Student: The target is a HAD family phosphatase from Buchananella hordeovulneris.

Target sequence: MPTATLAKLTSFARSGGLLIDLDGTIINSEAGHQALYAEFFTAQGWQVSAELRRQFSGRRAADSFRLLPGPWQGQDPQELEAAAYAFMLPREPDPEPVPGARELVESFSTVCVVTSALRHWAERGVRAVGLEPTNLQFVTAETTTLGKPDPEPYRLGAAALNLPPARCLAVEDTPAGLHSARQAGCGFLIGLATSHAPQALQAAGADLVVPTPAELLPLG

Starting minibinder: MSLREALRRNEELREFAYILFEIYYRRRRAEYGERGVDPRRILEDTADKVFRLAEKFVRKYRPELL

Modelled complex:
């Protein structure tokens, strides 16, 4: 990592805040969620390409059904989201830690998890990596009026830390999440190349792309 | 068994309905509160919607609870 980039990231850890995604960032959950979506789509009688299904990553279910073209066209996105929740909640897998995620979070004195997932899943996820939810702020599917890629989730995250977005480091694994953070005005965007190509993350606004949070651990 | 009876007996089903209510109340409050709609009507409309959605999808995905 270039010396100037490390110095900048250290400045965010010392005097700024962390806005960090959950799925694919703190916990290794994208394959499990992709499998659940595939099963749900099969239960609806829909054929959905893997490429289209991957675009659900980083978004609330209703937002994906509203924004993405597919066999659901013309159906109420909120009803489809309720159906998806009814199908998926009893089938949720155990969250698996992403290496280095706990240590990255612990490098910052003030942290908000900014996720399209439900609050209960976010709390399970942070506990899975050894973090206590009471030590963190959360923006979740229940919190937002508009979801990623809209800037609202990351603006709410910065507000929860009492910081301007420009003083916040954002960490994301999806284009939708990076677009949200960029549009919110976050000061530096890290893309994690866990489920999307580095070029897609760069195009969405990442200032740095790394394979895992462990690549950032010299930070503070 | 009716949805009301199932809700009375099953904590998991009550938690599901609660999750739906929180999500949809927040979104409807933003949409209709911006237009000046009475918060009491937003609450009532959300409860009606949640009850209908819970019944619809419990019958489809969790019929064993009814």
């Amino acid at each position: 990592m270039p010396t100037a980039t490390l110095a900048k990231l250290t400045s965010f850890a010392r005097s700024g805040g962390l806005l960090i995604d959950l799925d694919g960032t703190i916990i290794n959950s994208e394959a499990g969620h992709q499998a659940l979506y595939a099963e749900f789509f099969t239960a609806q009688g829909w054929q959905v390409s893997a490429e289209l299904r991957r675009q659900f990553s980083g978004r609330r279910a209703a937002d994906s059904f509203r924004l993405l073209p597919g066999p659901w066209q013309g159906q109420d996105p909120q009803e489809l989201e309720a159906a998806a929740y009814a199908f998926m909640l009893p089938r949720e897998p155990d969250p698996e830690p992403v290496p280095g995620a706990r240590e990255l979070v612990e490098s910052f004195s003030t942290v908000c998890v900014v996720t399209s997932a439900l609050r209960h899943w976010a709390e399970r996820g942070v506990r899975a990596v050894g973090l206590e939810p009471t030590n963190l702020q959360f923006v979740t599917a229940e919190t937002t009026t508009l979801g990623k890629p809209d800037p609202e989730p990351y603006r709410l995250g910065a507000a929860a830390l009492n910081l301007p977005p420009a003083r916040c480091l954002a960490v994301e694994d999806t284009p939708a999440g990076l677009h949200s953070a960029r549009q919110a005005g976050c000061g530096f965007l890290i893309g994690l190349a866990t489920s999307h190509a580095p070029q897609a993350l760069q195009a969405a606004g990442a200032d740095l792309v790394v394979p895992t949070p462990a690549e950032l651990l010299p930070l503070g | 068994m009716s949805l009301r009876e199932a809700l009375r007996r099953n904590e998991e089903l009550r938690e599901f309905a609660y999750i739906l209510f929180e999500i949809y109340y927040r979104r409807r409050r933003a949409e209709y509160g911006e237009r000046g709609v009475d918060p009491r009507r937003i609450l009532e409309d959300t409860a009606d919607k949640v009850f209908r959605l819970a019944e619809k999808f419990v019958r489809k995905y969790r019929p064993e609870l009814l």

All structures and outcomes here are computed predictions, untested by experiment.

The binder's L53 and F57 rest against target E79, and F57 also covers A82 and A83. With L53→F and F57→V, is the binder predicted to become less sticky?

Tutor: Yes, less sticky. No reliable pose emerges, and neither substitution can be blamed separately.

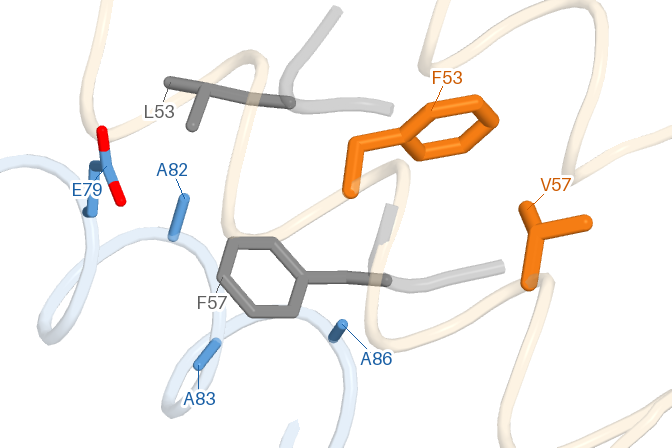
L53→F and F57→V overlaid on the earlier pose near target E79, A82 and A83, with old side chains gray, new ones orange and target residues blue. Dashes in these pictures mark polar contacts in a single prediction; the text follows the consensus of the predictions, so the two can differ.

Student: Binder R27 forms a salt bridge with target E81 but sits near the target's positive R60. Is predicted binding stronger or weaker with R27→Y?

Tutor: Weaker, with no dependable placement. Losing the salt bridge may outweigh relieving the repulsion.

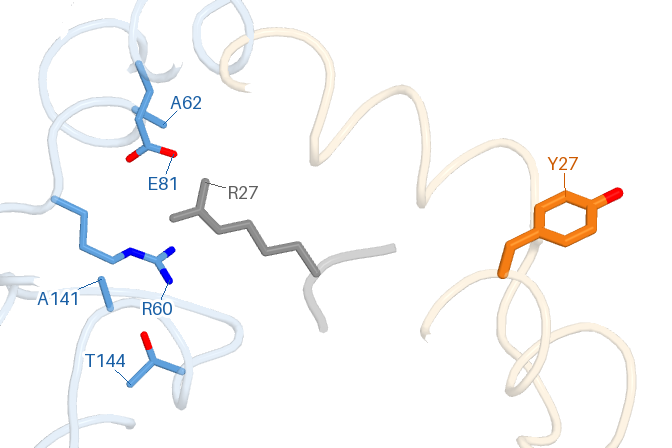
R27→Y overlaid on the earlier pose near target R60 and E81.

Student: Binder Y24 hydrogen-bonds to target Q78's backbone, while Y61 bonds to target Q44 and touches A83 and F87. True or false: Y24→T with Y61→E would cost predicted binding.

Tutor: True, binding is lost in the model. The pose is uncertain, but removing both rings plausibly sacrifices packing and hydrogen bonds.

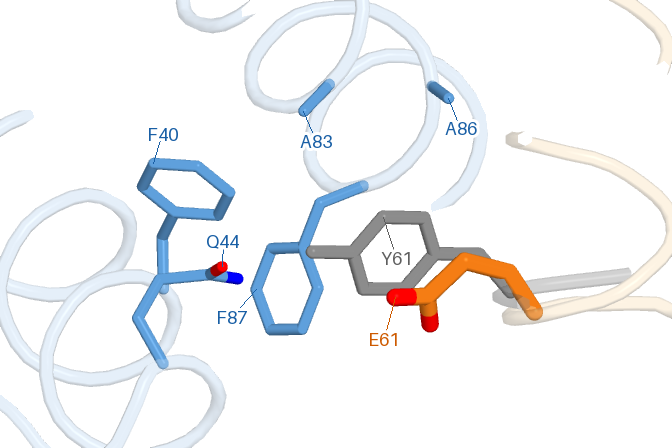
Y61→E overlaid on the earlier pose near target Q44, A83 and F87.

Student: Binder E12 only grazes target P90. Does E12→I favour predicted binding or disfavour it?

Tutor: Disfavours it. The binder has no clear placement, and that marginal contact doesn't explain why.

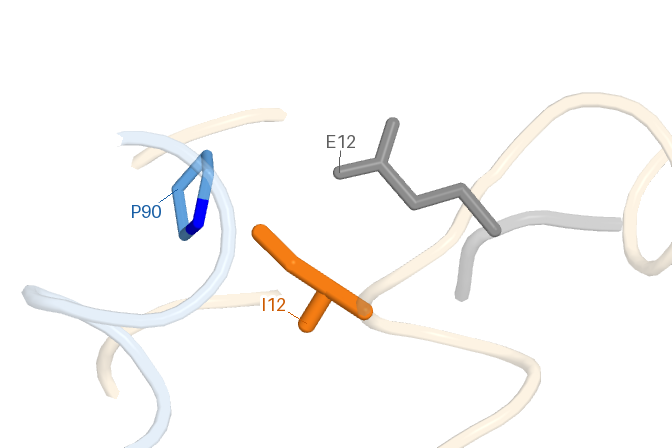
E12→I overlaid on the earlier pose near target P90.

Student: Binder F16 meets target Y85 and A86, I19 meets target L89 and L118, and R27 pairs with target E81. Do F16→L, I19→V and R27→N make the binder less sticky?

Tutor: Yes, by prediction, and the pose is unresolved. Shorter side chains may fall short of their partners. The start remains the best design so far.

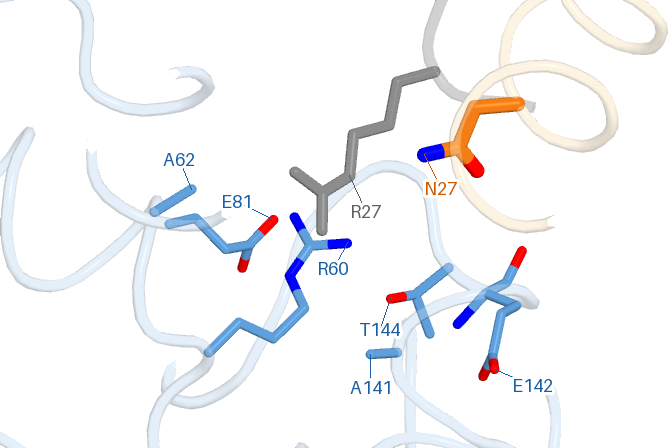
R27→N near target R60, E81 and E142.

Student: I23, on the binder's second helix, lies against target Y85, L118 and E142. Stronger or weaker with I23→L?

Tutor: Stronger in the model, so it carries forward. Leucine keeps those partners and adds target A141. Branching farther from the backbone probably fits this patch better.

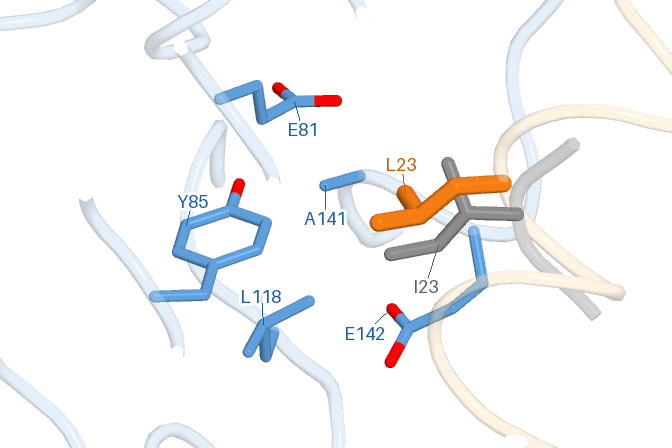
I23→L among target Y85, L118, A141 and E142.

Student: Binder R26 bonds to target T143's backbone and touches T144, while K60 brushes target Q44. True or false: R26→P with K60→R would cost binding.

Tutor: False; predicted binding improves, and both are kept. P26 has no lasting target contact and the binder's R60 still only brushes Q44, leaving the gain unexplained.

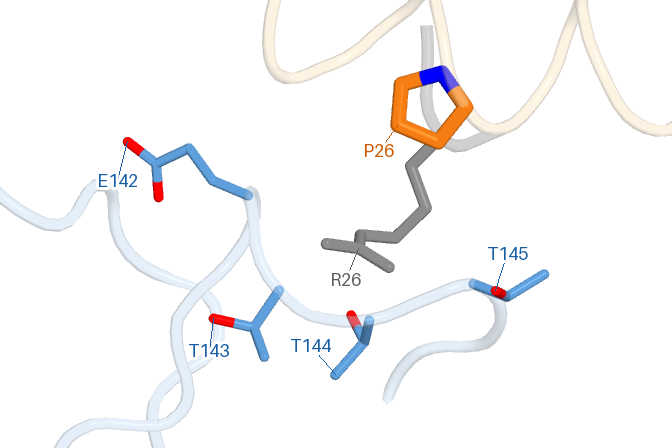
R26→P beside target T143 and T144.

Student: Binder Y24 now bonds to target Q78 and E81, L53 touches target E79 and A82, and loop residue R62 touches target P90. Do Y24→R, L53→Y and R62→M favour binding or disfavour it?

Tutor: They strongly disfavour predicted binding, leaving no trustworthy pose. Lost tyrosine contacts or crowding at binder position 53 could contribute.

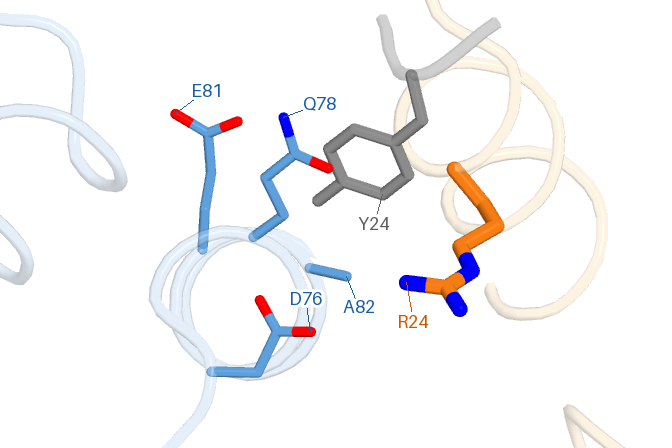
Y24→R near target Q78 and E81.

Student: Binder R60 skims target Q44, while Y61 bonds to it and touches target A86 and F87. With R60→I and Y61→L, is the binder less sticky?

Tutor: Yes, it is predicted to be. I60 makes no stable contact, and L61 touches target A83 and A86. Neither side chain can hydrogen-bond to Q44, which may matter here.

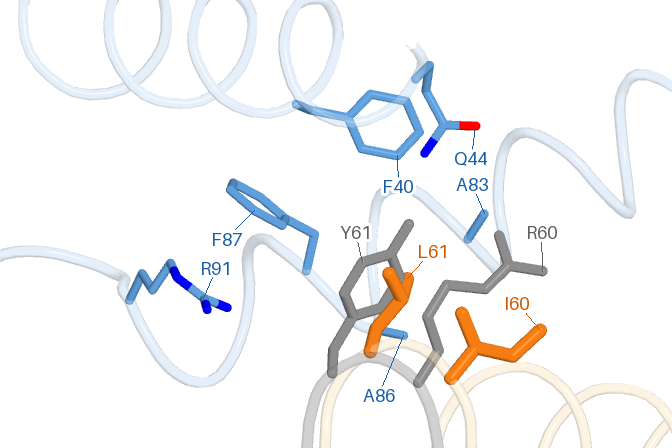
R60→I and Y61→L near target Q44, A83, A86 and F87.

Student: Binder Y24 bonds to target Q78 and E81, R27 lies near target R60, and L53 meets target E79 and A82. Stronger or weaker with Y24→S, R27→W and L53→F?

Tutor: Much weaker in the prediction, without a credible pose. Serine may leave a gap while the larger rings crowd their neighbours.

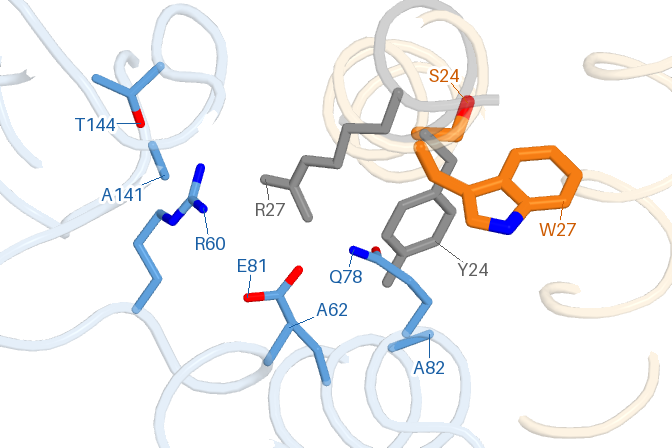
Y24→S and R27→W near target R60, Q78 and E81.

Student: K49, on the binder's third helix, forms a salt bridge with target D76 and a hydrogen bond with Q78. True or false: K49→S would cost binding.

Tutor: True, and the computed loss is large. Serine holds neither contact, suggesting that lysine's reach and positive charge matter here.

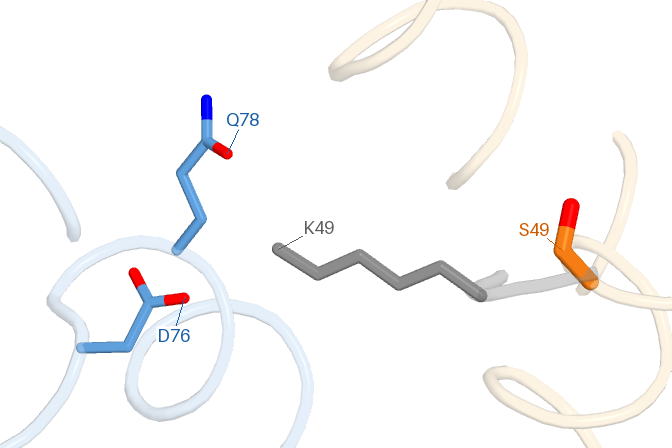
K49→S beside target D76 and Q78.

Student: Binder F16 covers target Y85, A86 and L89, and F57 covers target E79, A82 and A83. Do F16→I and F57→I favour binding or disfavour it?

Tutor: They heavily disfavour it in the model. I16 retains only A86, I57 loses E79, and binder I19 and L23 both leave target L118. Packing seems to loosen beyond the substituted positions.

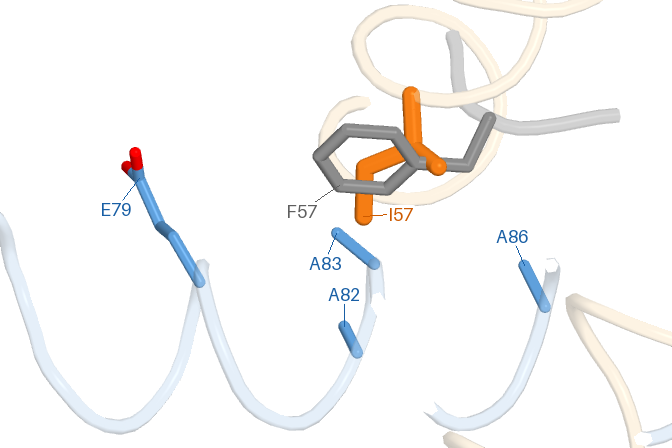
F57→I near target E79, A82 and A83.

Student: Binder Y24 and K49 both bond to target Q78, and also engage target E81 and D76, respectively. Do Y24→L and K49→E make the binder less sticky?

Tutor: Yes, far less by prediction, with no settled pose. Leucine cannot supply tyrosine's hydrogen bonds, and glutamate probably repels D76.

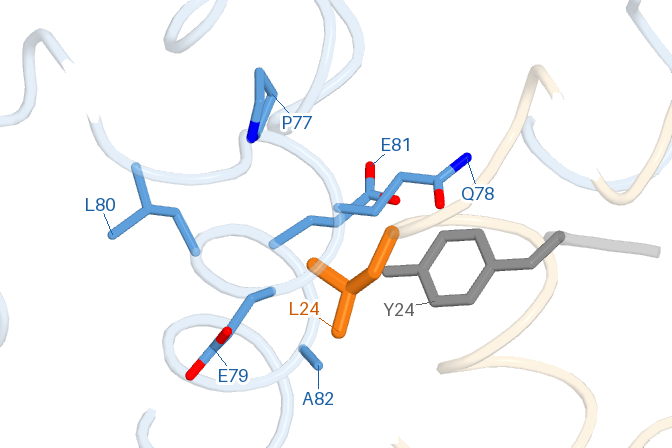
Y24→L overlaid on the earlier pose near target Q78 and E81.

Student: Binder E22 just reaches target E142, and F57 rests on target E79, A82 and A83. Stronger or weaker with E22→D and F57→A?

Tutor: Stronger as modelled, making this the best design so far. D22 sits against E142, and A57 against A82. Binder R27 gains a hydrogen bond to E142's backbone, and R28 a salt bridge with target E152. Smaller side chains may let the binder settle differently, though neither substitution is isolated.

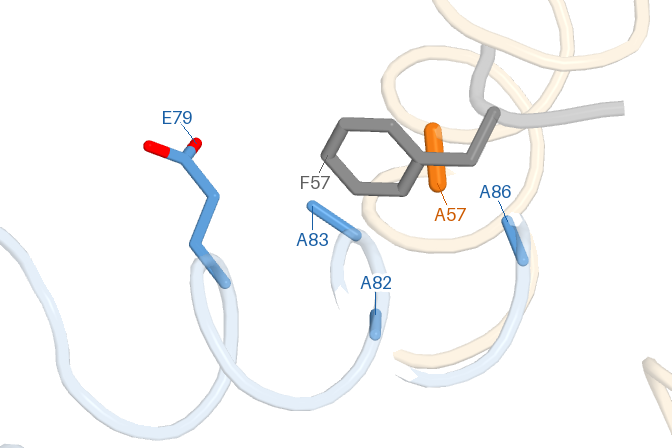
F57→A near target E79, A82 and A83.

Student: Binder D48 has no persistent target contact, while Y61 bonds to target Q44 and touches F40, A83, A86 and F87. True or false: D48→E with Y61→L would cost binding.

Tutor: True, predicted binding falls. L61 loses F40 and Q44, and binder Y24 and R27 lose their bonds to the target backbone. Together, these losses may explain it.

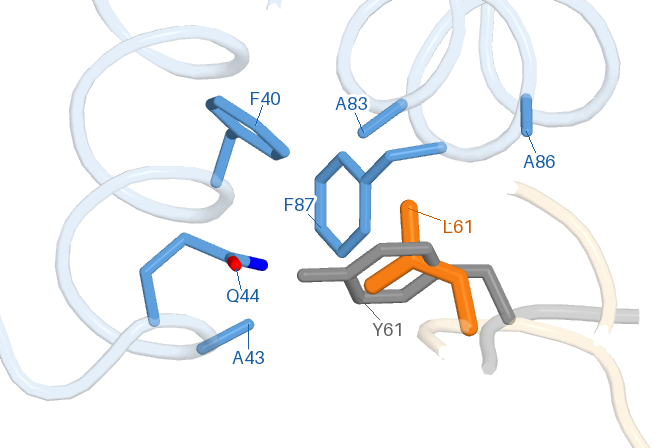
Y61→L near target F40, Q44 and F87.

Student: Binder A57 sits against target A82. Does A57→S favour binding or disfavour it?

Tutor: It sharply disfavours computed binding. Serine only grazes target A82, A83 and A86, and the binder's R27 and R28 lose their bonds to target E142 and E152. A hydroxyl probably suits this nonpolar alanine patch poorly.

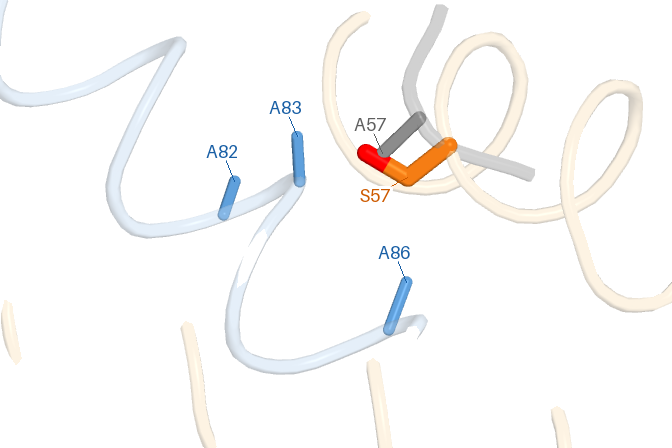
A57→S facing target A82, A83 and A86.

Student: Binder F16 touches target Y85, A86 and L89, F51 has no regular target partner, and Y61 bonds to target Q44 beside F40, A83, A86 and F87. With F16→Y, F51→L and Y61→L, is the binder less sticky?

Tutor: No, it is predicted to be stickier, and all three are kept. Y16 retains Y85 and A86 and hydrogen-bonds to target A82's backbone, while L61 touches A83, A86 and F87. Since Y61→L also appears in two losing designs, the new hydrogen bond is a plausible contributor, but the effects cannot be separated.

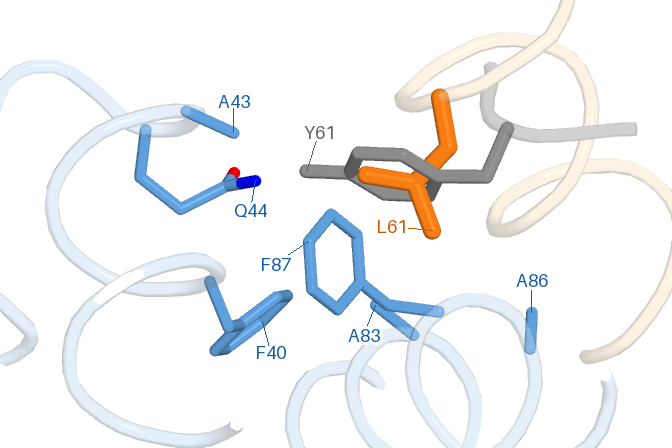
Y61→L near target A83, A86 and F87.

Student: Binder E15 has no lasting target contact, and L53 leans on target E79. Do E15→H and L53→I favour binding or disfavour it?

Tutor: They greatly disfavour predicted binding, and the placement becomes unreliable. Isoleucine's branching may fit poorly against E79, though histidine could also be responsible.

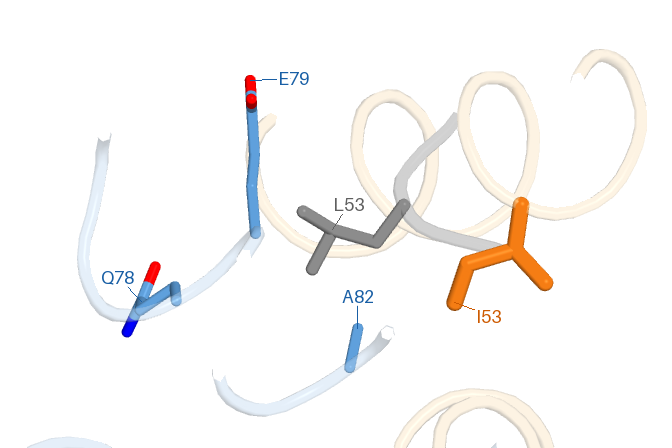
L53→I overlaid on the earlier pose near target Q78, E79 and A82.

Student: Which design is best overall?

Tutor: The one combining F16→Y, E22→D, I23→L, R26→P, F51→L, F57→A, K60→R and Y61→L, which is predicted to bind far better than the start.

Its sequence: MSLREALRRNEELREYAYILFDLYYPRRRAEYGERGVDPRRILEDTADKVLRLAEKAVRRLRPELL

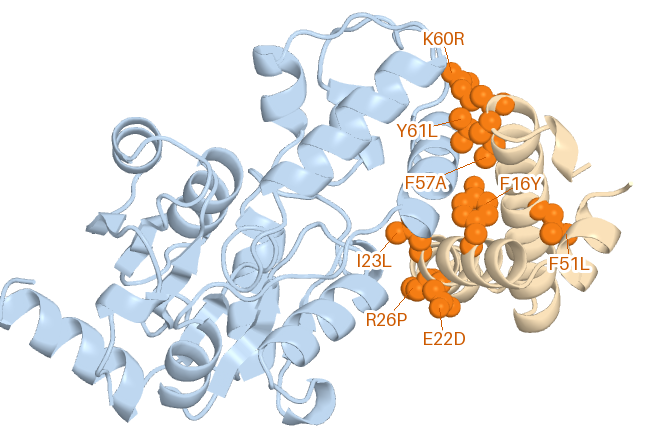
The final complex, with the target pale blue, the binder pale orange and side chains that differ from the start as orange spheres.

Student: What does this target want from a binder?

Tutor: The predictions favour two helices with closely fitted nonpolar contacts. On the binder's second helix, that means an aromatic residue at 16 against target Y85 and A86, with tyrosine also reaching A82's backbone, and aliphatic residues at 19, 20 and 23. Leucine beats isoleucine at 23. On the third helix, they favour leucine at 53, accept a small alanine at 57 against target A82 and A83, and allow tyrosine or, in some combinations, leucine at 61.

Around these, they favour polar anchors: binder Y24 at target Q78 and E81, K49 at target Q78, K56 at target E79, and binder R60 at target Q44 and Q75.

Single substitutions argue against serine at binder positions 49 and 57, tyrosine at 27 and isoleucine at 12. Every design replacing Y24 or L53 also loses predicted binding, though always alongside other substitutions, so that warning is less certain.